# An antibody Fv against a Flavobacterium T9SS sorting domain

The binder covers a surface of strands and adjoining loops, where exposed isoleucine and leucine side chains lie among lysines and a few acidic residues. The target is a T9SS type A sorting domain-containing protein from an unclassified Flavobacterium, possibly a single domain of it. All structures here are computed, and every binding effect is a prediction drawn from them rather than a measurement.

Target sequence: MLKIILSPNPTSRFLNLNFKSQGKKGKLKVINTSGQIILEKNIFSQNGIFQDQFDVSRLNNGVYILLVQDEKKGDCKKFIKQ

Starting Fv: VH: EVQLQQSGPVLVKPGASVKISCKASGYTFTDSNMHWVRQSNGKSLEWIGRIDPENGKTSYKHNFKDKASLTVDKSSSTAYMELHSLTSEDSAVYYCARDILMYWGQGTTLTVSS VL: QAVVTQESALTTSPGETVTLTCRSSTGAITSYNVVNWVQEKPDHLFTGLIAGRDVRIPGVPARFSGSLIGDKAALTITGAQTEDEAIYFCALVYNGVWVFGGGTKLTVL

Backbone model:
Amino acid sequence: MLKIILSPNPTSRFLNLNFKSQGKKGKLKVINTSGQIILEKNIFSQNGIFQDQFDVSRLNNGVYILLVQDEKKGDCKKFIKQ
Amino acid sequence: EVQLQQSGPVLVKPGASVKISCKASGYTFTDSNMHWVRQSNGKSLEWIGRIDPENGKTSYKHNFKDKASLTVDKSSSTAYMELHSLTSEDSAVYYCARDILMYWGQGTTLTVSS
Amino acid sequence: QAVVTQESALTTSPGETVTLTCRSSTGAITSYNVVNWVQEKPDHLFTGLIAGRDVRIPGVPARFSGSLIGDKAALTITGAQTEDEAIYFCALVYNGVWVFGGGTKLTVL
């Protein structure tokens, strides 16, 4: 299980993602409560760590699911936009 | 490792209520919603509903909103489904499943027989 | 309400590549849809395979992959094995409601 760290949570604009992984390439998806994938991007590790910041200011307020996958593992975590 | 351990099989009479439990381990319970699904004879799967364990908010498929009540106990990392006014048509195997990366419980067989 | 349709049965042989499909009555399945695939083995043992269209769940063999083919979702098993004989369900989400297909019985001979 990847240990996903999201901050701040809740957030109003920027969401910082951090997780440790053995892979070099990964993907992330943001899923809304209606079951739509509203954001999808490739992410890349440096020194075994995926770090990324993304702007969620345009999302409606609510609960979202972040789904991440490296080359070998997937995991997910809820976050709150407000 | 993620595990969902459900309560054991239940035999009840029509009109009864039953409460099925689903104990989660191997992840932070409040990080994911919990879903409930049933499989009746004839092998179809039906989504019953989901609960957000952080705040207890529920959503149900329309035909189950008067049949099922979902709750959680955060302190024990356990989700519950209470089924009401049971009929023989409710006889099925009931599963909890973790949202999006769907790890499934082992199932709880419910038999409603007069 | 949405109806999700799968092949009722498919037959393959060990080592072959087989593709199972999942179609929605509401229209094309696109990259915006959440699609999950789950395997059922005897007796009533359910194991998630794919989540969120193409994300392999940890512990699932690499021969399983999820994709879109035309307007349908697909589960491909590259190099099928005898233990892959099972029933495969897809699930879609519409307005927060999960809808399962009828399942495909895969036979590996």
């Amino acid at each position: 299980m990847l240990k996903i760290i999201l901050s701040p949570n809740p957030t109003s604009r920027f969401l910082n993602l951090n997780f440790k992984s053995q892979g070099k390439k990964g993907k992330l998806k943001v899923i809304n409560t209606s079951g739509q994938i509203i954001l999808e991007k490739n992410i890349f590790s440096q020194n075994g760590i995926f770090q990324d910041q993304f702007d969620v200011s345009r999302l409606n307020n609510g609960v979202y699911i972040l789904l991440v996958q490296d080359e070998k593992k997937g995991d997910c975590k809820k976050f709150i936009k407000q | 490792e993620v595990q969902l351990q459900q309560s054991g099989p239940v035999l009840v009479k029509p009109g009864a209520s039953v409460k099925i439990s689903c104990k989660a381990s191997g992840y932070t319970f409040t990080d994911s919603n919990m879903h409930w699904v049933r499989q009746s004879n004839g092998k179809s799967l039906e989504w019953i509903g989901r609960i957000d364990p952080e705040n207890g908010k529920t959503s149900y498929k329309h035909n189950f909103k008067d049949k099922a009540s979902l709750t959680v106990d955060k302190s024990s990392s356990t989700a519950y489904m209470e089924l009401h006014s049971l009929t023989s048509e409710d006889s099925a195997v009931y599963y909890c499943a973790r949202d999006i990366l769907m790890y499934w419980g082992q199932g709880t067989t419910l038999t409603v027989s007069s | 309400q949405a109806v999700v349709t799968q092949e009722s049965a498919l037959t393959t042989s060990p080592g072959e590549t087989v593709t199972l499909t999942c179609r929605s009555s509401t229209g094309a399945i696109t990259s915006y849809n959440v699609v999950n695939w789950v395997q059922e083995k005897p007796d009533h043992l359910f194991t998630g395979l794919i989540a969120g269209r193409d994300v392999r769940i940890p512990g699932v063999p690499a021969r399983f992959s999820g994709s879109l083919i035309g307007d349908k979702a697909a589960l491909t098993i590259t190099g099928a094995q005898t233990e892959d004989e099972a029933i495969y369900f897809c699930a879609l989400v519409y307005n927060g409601v999960w809808v399962f297909g009828g399942g495909t019985k895969l036979t590996v001979l």

Numbering is sequential along each chain. Binder residues are marked heavy or light, and unmarked residues belong to the target. Each variant is built on and compared with the working design, the best so far.

## The light-chain footprint and the interface edges

The variant combining heavy R50Q with light V34N and R53L is predicted to behave as a compromised binder. Light Val34 lies against Ile31, Gly35 and Ile37; asparagine keeps its backbone hydrogen bond to Gly35 but loses Ile37. Light Leu53 cannot replace arginine's salt bridge to Glu40, and heavy Gln50 gives up a faint contact with Thr33. Backbone bonds to Ser34 also disappear, and the edits' separate costs are unknown.

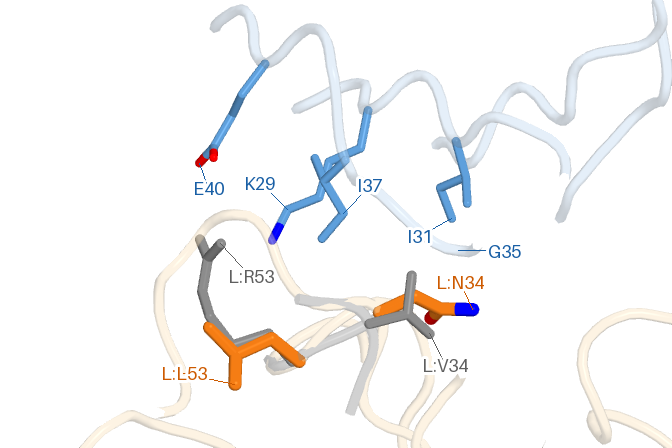
Light V34N and R53L near target Lys29, Ile31, Gly35, Ile37 and Glu40, with old side chains gray, new ones orange and target residues blue. Only one of the repeated predictions is pictured each time, with dashes for its possible hydrogen bonds; the discussion ignores those that don't recur across predictions.

Per the model, heavy D31E with light S31N probably leaves recognition intact. Heavy Glu31 preserves the salt bridge to Lys77 and the backbone bond to Lys78, suggesting that either acid serves. Light residue 31 only grazes Ile37 and Glu40, before and after. The working design is unchanged.

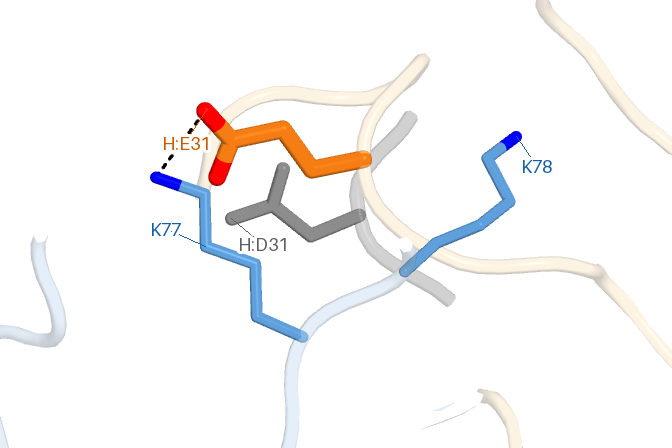
Heavy D31E beside target Lys77 and Lys78.

Taken together, light V34F, R53T and V55T appear to disfavor predicted binding strongly. The model cannot place this variant reliably, so its contacts are unknown. Phenylalanine may crowd the Ile31–Ile37 surface, while the threonines remove the charge facing Glu40 and add polarity beside Leu67.

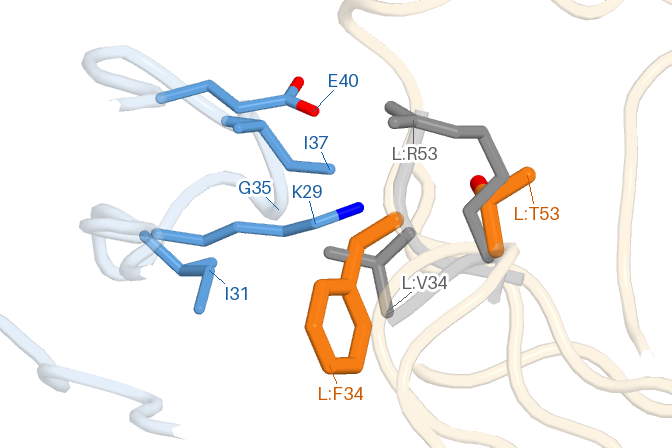
Light V34F and R53T with target Lys29, Ile31, Gly35, Ile37 and Glu40.

With light V34P and Y94L, predicted binding is sharply down. Proline retains valine's nonpolar contacts but lacks an amide hydrogen, and the backbone bond to Gly35 vanishes. Light Leu94 loses tyrosine's marginal touch on Ser34, and light Asn95 and Gly96 lose their backbone bonds to that serine. Weaker anchoring of this target loop is a plausible cause.

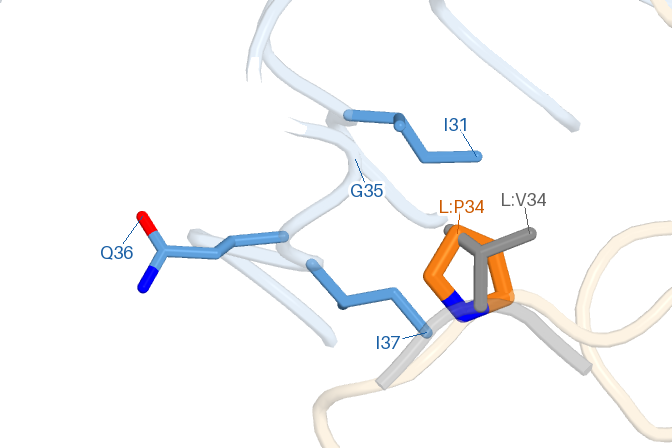
Light V34P with target Ile31, Gly35, Gln36 and Ile37.

In the light Y94W variant, modelled binding is about as strong as in the working design, which stays. Both aromatic rings merely brush Ser34, so this side chain seems to contribute little directly.

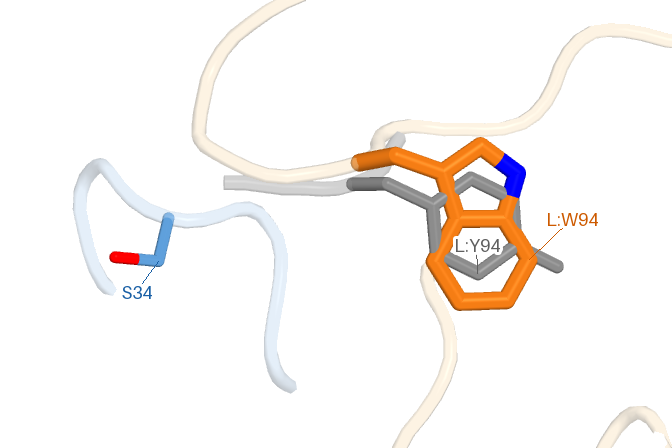
Light Y94W near target Ser34.

The light V34G and V55I variant behaves as a severely compromised binder in the model. Glycine keeps the Gly35 bond but has no side chain to cover Ile31 and Ile37, and the Ser34 backbone bonds go again. Light Ile55 extends valine's contacts with Leu67 and Gln69 to Lys27 and Lys29. These additions and new hydrogen bonds nearby evidently do not compensate.

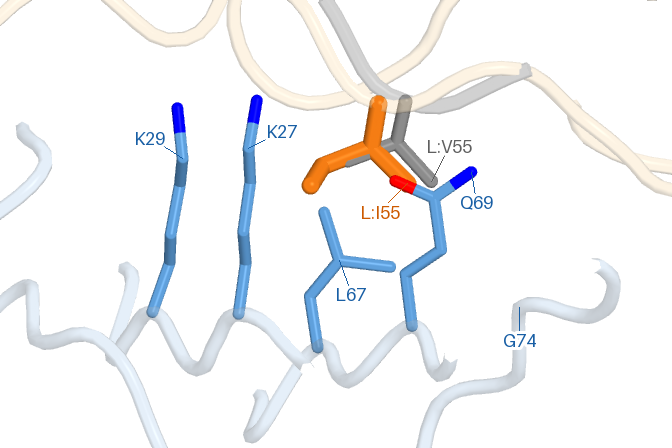
Light V55I among target Lys27, Lys29, Leu67, Gln69 and Gly74.

Per the model, light D54R probably impairs recognition severely. The aspartate forms salt bridges with Lys27 and Lys29, whereas the arginine variant yields no dependable bound structure. Placing a positive charge against these lysines likely turns attraction into repulsion.

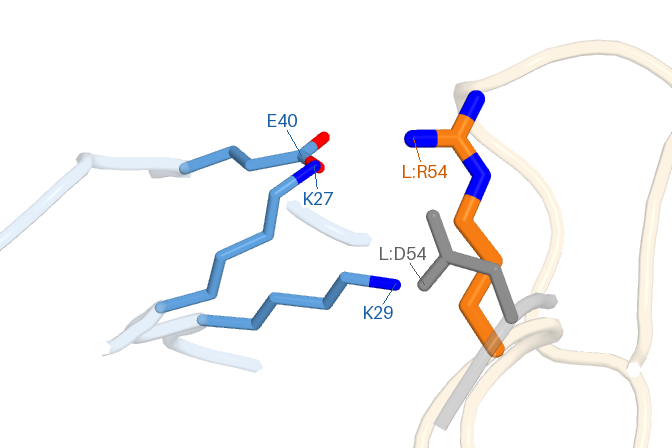
Light D54R with target Lys27, Lys29 and Glu40.

## The hydrophobic patch and the Cys76–Lys78 strand

Taken on its own, heavy I100L appears to favor binding in the model and enters the working design. Both side chains rest on Ile31, Ile65 and Leu67. Light Gly52 gains a backbone hydrogen bond to Lys29, but that bond also appears in weaker variants. Leucine's branching may simply fit the patch better, though the contacts do not establish this.

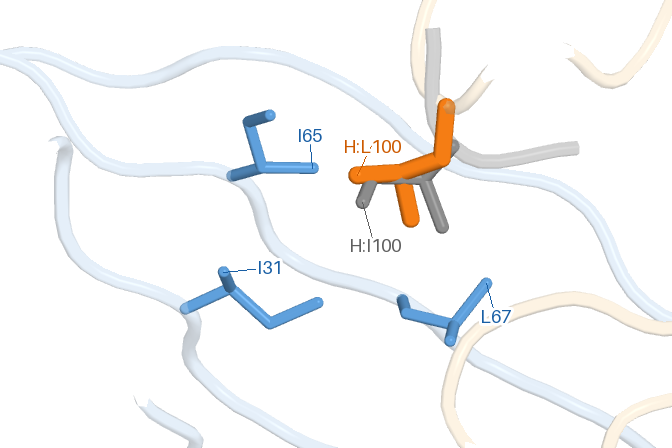
Heavy I100L against target Ile31, Ile65 and Leu67.

With heavy S32N and N33D plus light Y94I, predicted binding is up, and all three are carried forward. Heavy Asn32 hydrogen-bonds to the Cys76 backbone, which serine hardly reached. Heavy Asp33 turns a neutral contact with Lys78 into a salt bridge. Heavy Leu100 now reaches Cys76, while heavy Thr30 loses its bond to Lys78. Light Ile94 makes no lasting contact, so the heavy edits are the likelier contributors, though none is isolated.

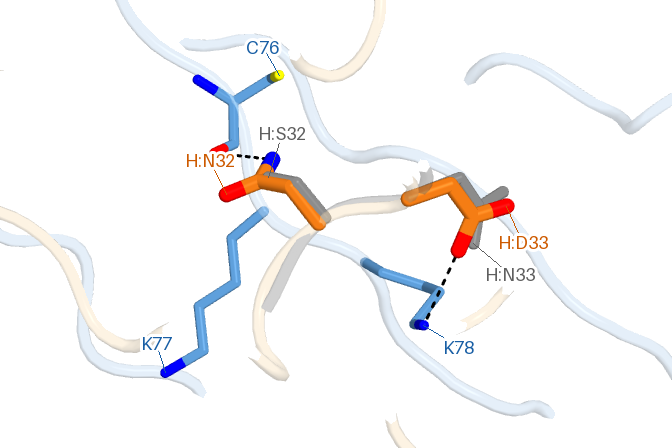
Heavy S32N and N33D along target Cys76, Lys77 and Lys78.

In the variant with heavy D99E and light I57L, modelled binding is weaker. The longer glutamate keeps its contact with Ile65 and adds Cys76, but heavy Asn32 loses its bond there, possibly through crowding. Light residue 57 stays peripheral, although neighboring light Val55 and Arg56 lose contacts with Gly74 and Lys72.

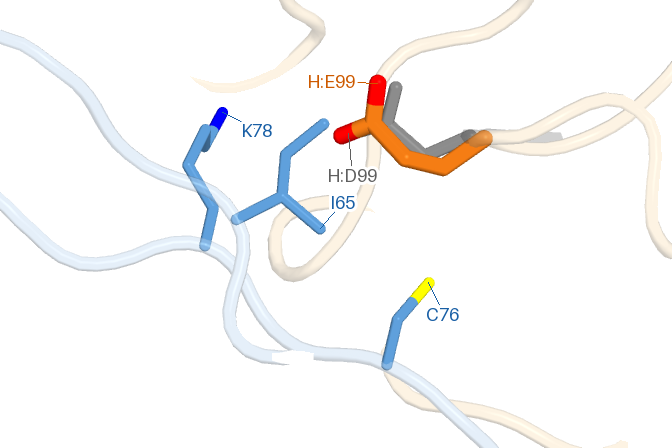
Heavy D99E near target Ile65, Cys76 and Lys78.

## The light-chain rim

Variant light S31T is predicted to behave like the working design and is not retained. Threonine, like serine, only skims Ile37 and Glu40, so its extra methyl group seems to have little to engage.

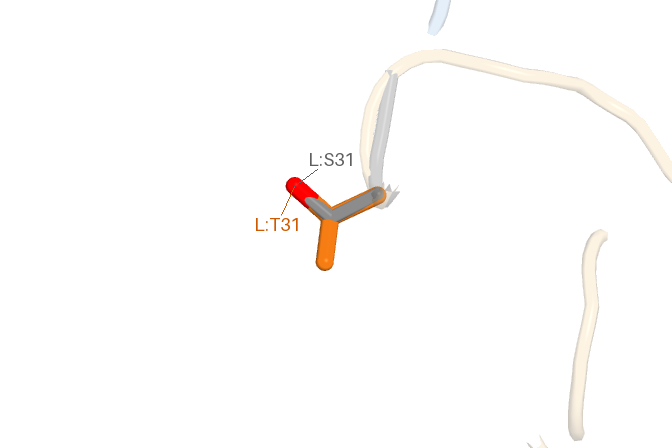
Light S31T, with no target residue close enough to be drawn.

Per the model, light Y32R with W98D probably enhances recognition, and both join the working design. Light residue 32 bonds to Ile37 through its backbone as either tyrosine or arginine, and light residue 98 has no persistent target contact in either form. Light Asn95 recovers its backbone bond to Ser34, while light Asp54 comes close to the like-charged Glu40. The contacts leave the gain largely unexplained.

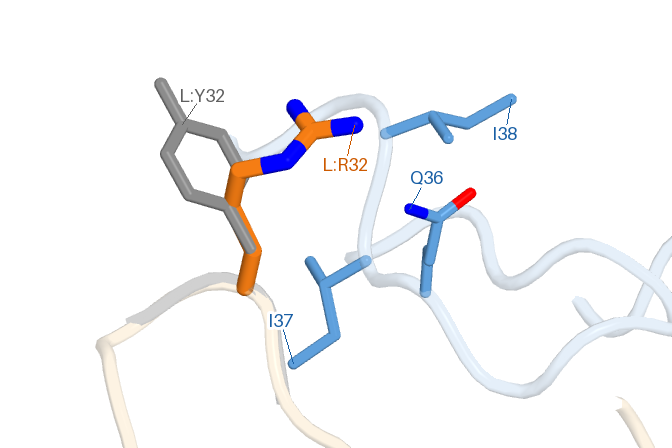
Light Y32R beside target Gln36, Ile37 and Ile38.

## Contacts spanning both chains

Taken together, heavy D31N and N32S with light N95S appear to disfavor predicted binding strongly. Heavy Asn31 still touches Lys77 but cannot form the salt bridge, and heavy Ser32 forfeits the Cys76 hydrogen bond. Light Ser95 keeps the backbone bond to Ser34, which points toward the heavy edits as the cause.

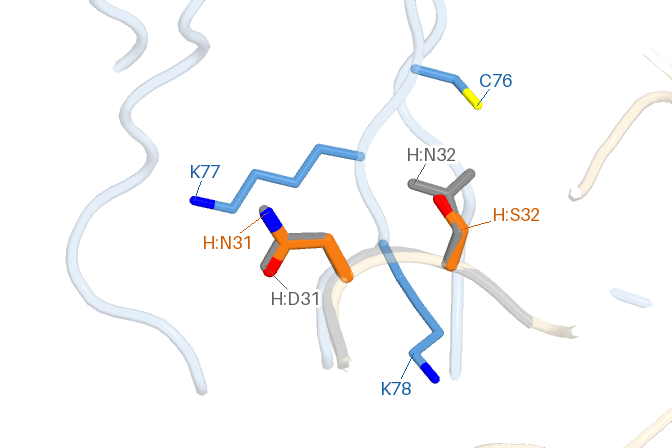
Heavy D31N and N32S along target Cys76, Lys77 and Lys78.

With heavy L100N plus light R53Y and G96L, predicted binding is far down. Polar heavy Asn100 makes only glancing contact with the patch that leucine covered. Light Tyr53 trades the Glu40 salt bridge for hydrogen bonds to Lys29 and Glu40 and a contact with Ile37. Light Leu96 touches Thr33 but loses the Ser34 bond, and light Val34 and Val93 release Gly35. Both the patch and the loop are thus less well held.

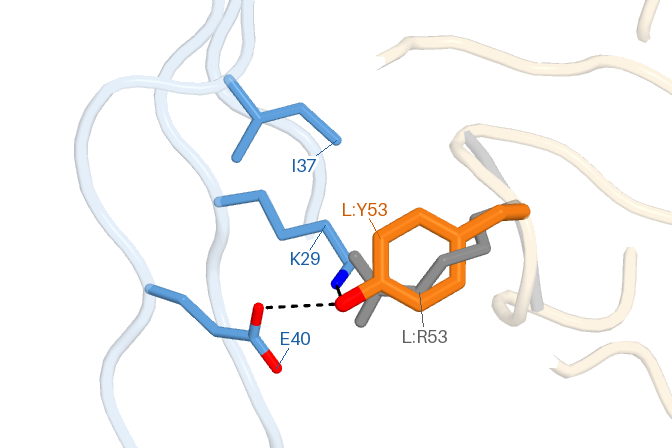
Light R53Y with target Lys29, Ile37 and Glu40.

In the variant with heavy N32E and L100I plus light V55Y, modelled binding is much weaker. Light Tyr55 keeps valine's contacts and adds hydrogen bonds to the Gly74 and Asp75 backbones. However, heavy Glu32 touches Cys76 without bonding, heavy Ile100 scarcely reaches the patch, and heavy Asp31 loses its Lys78 backbone bond. Isoleucine reached the patch in the starting design, so the other edits may be displacing it.

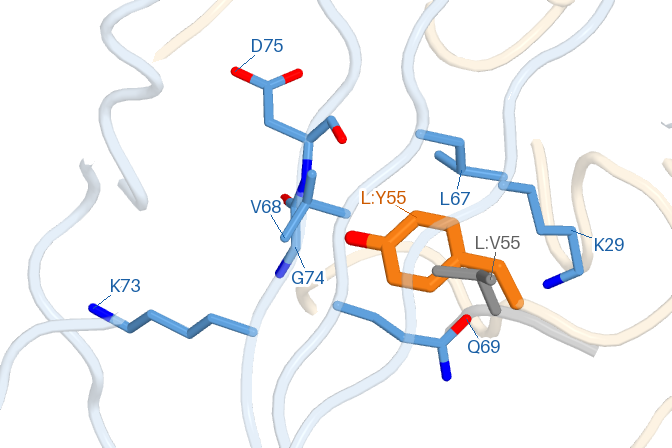
Light V55Y among target Lys29, Leu67, Val68, Gln69, Lys73, Gly74 and Asp75.

The variant with heavy Y27S and light V55I is predicted to behave as a badly compromised binder. Heavy Ser27 still touches Met1, and light Ile55 exchanges Gly74 for Lys29. Elsewhere, heavy Arg98 loses its salt bridge to Asp75, heavy Asp99 shifts from Ile65 toward that like-charged residue, and heavy Leu100 leaves Ile31. Either edit could cause this rearrangement.

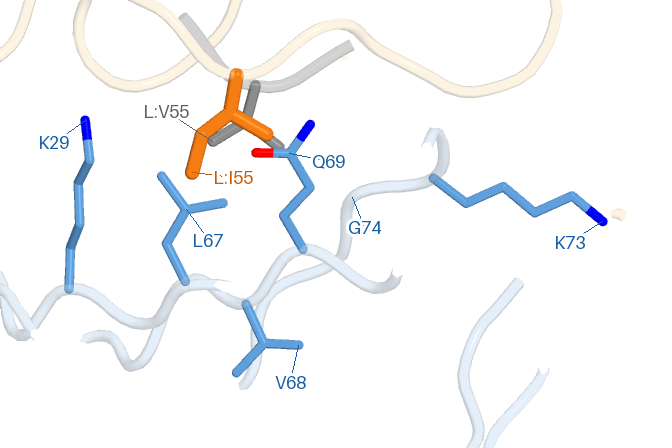
Light V55I among target Lys29, Leu67, Val68, Gln69, Lys73 and Gly74.

## The assembled interface

The best design overall carries heavy S32N, N33D and I100L with light Y32R, Y94I and W98D. It is predicted to bind far better than the starting Fv, and its interface is modelled with confidence.

Final Fv: VH: EVQLQQSGPVLVKPGASVKISCKASGYTFTDNDMHWVRQSNGKSLEWIGRIDPENGKTSYKHNFKDKASLTVDKSSSTAYMELHSLTSEDSAVYYCARDLLMYWGQGTTLTVSS VL: QAVVTQESALTTSPGETVTLTCRSSTGAITSRNVVNWVQEKPDHLFTGLIAGRDVRIPGVPARFSGSLIGDKAALTITGAQTEDEAIYFCALVINGVDVFGGGTKLTVL

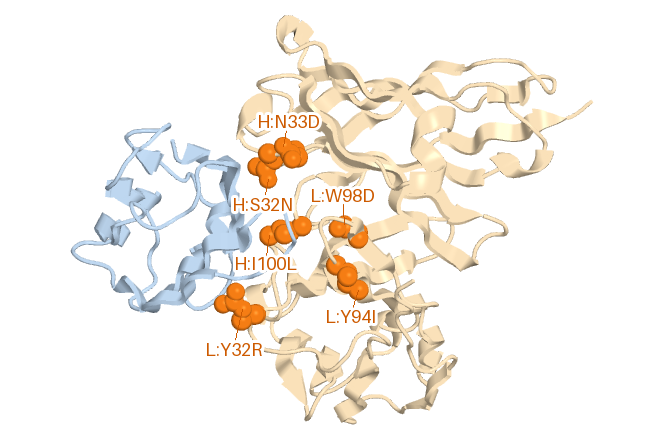
The final complex, with the target pale blue, the binder pale orange and side chains that differ from the start shown as orange spheres.

## What this target wants from a binder

The predictions favor nonpolar side chains of moderate size at the center: leucine at heavy 100 over Ile31, Ile65 and Leu67, valine at light 34 against Ile31 and Ile37, and valine at light 55 beside Leu67. Every variant replacing either valine fares worse, although always with other edits present.

Around this center, they favor complementary charge: acids at heavy 31 for Lys77, heavy 33 and 52 for Lys78, and light 54 for Lys29 and nearby Lys27. Arginines at heavy 98 and light 53 answer Asp75 and Glu40. Asparagine at heavy 32 bonds to the Cys76 backbone, while the backbones of light 32, 34, 95 and 96 hold the Ser34–Ile37 loop. Light 31 and 94 appear tolerant.

The predictions most clearly disfavor a positive charge at light 54. Combined edits also argue against polar residues on the hydrophobic patch, proline or glycine at light 34, and larger side chains that add local contacts while established ones are lost.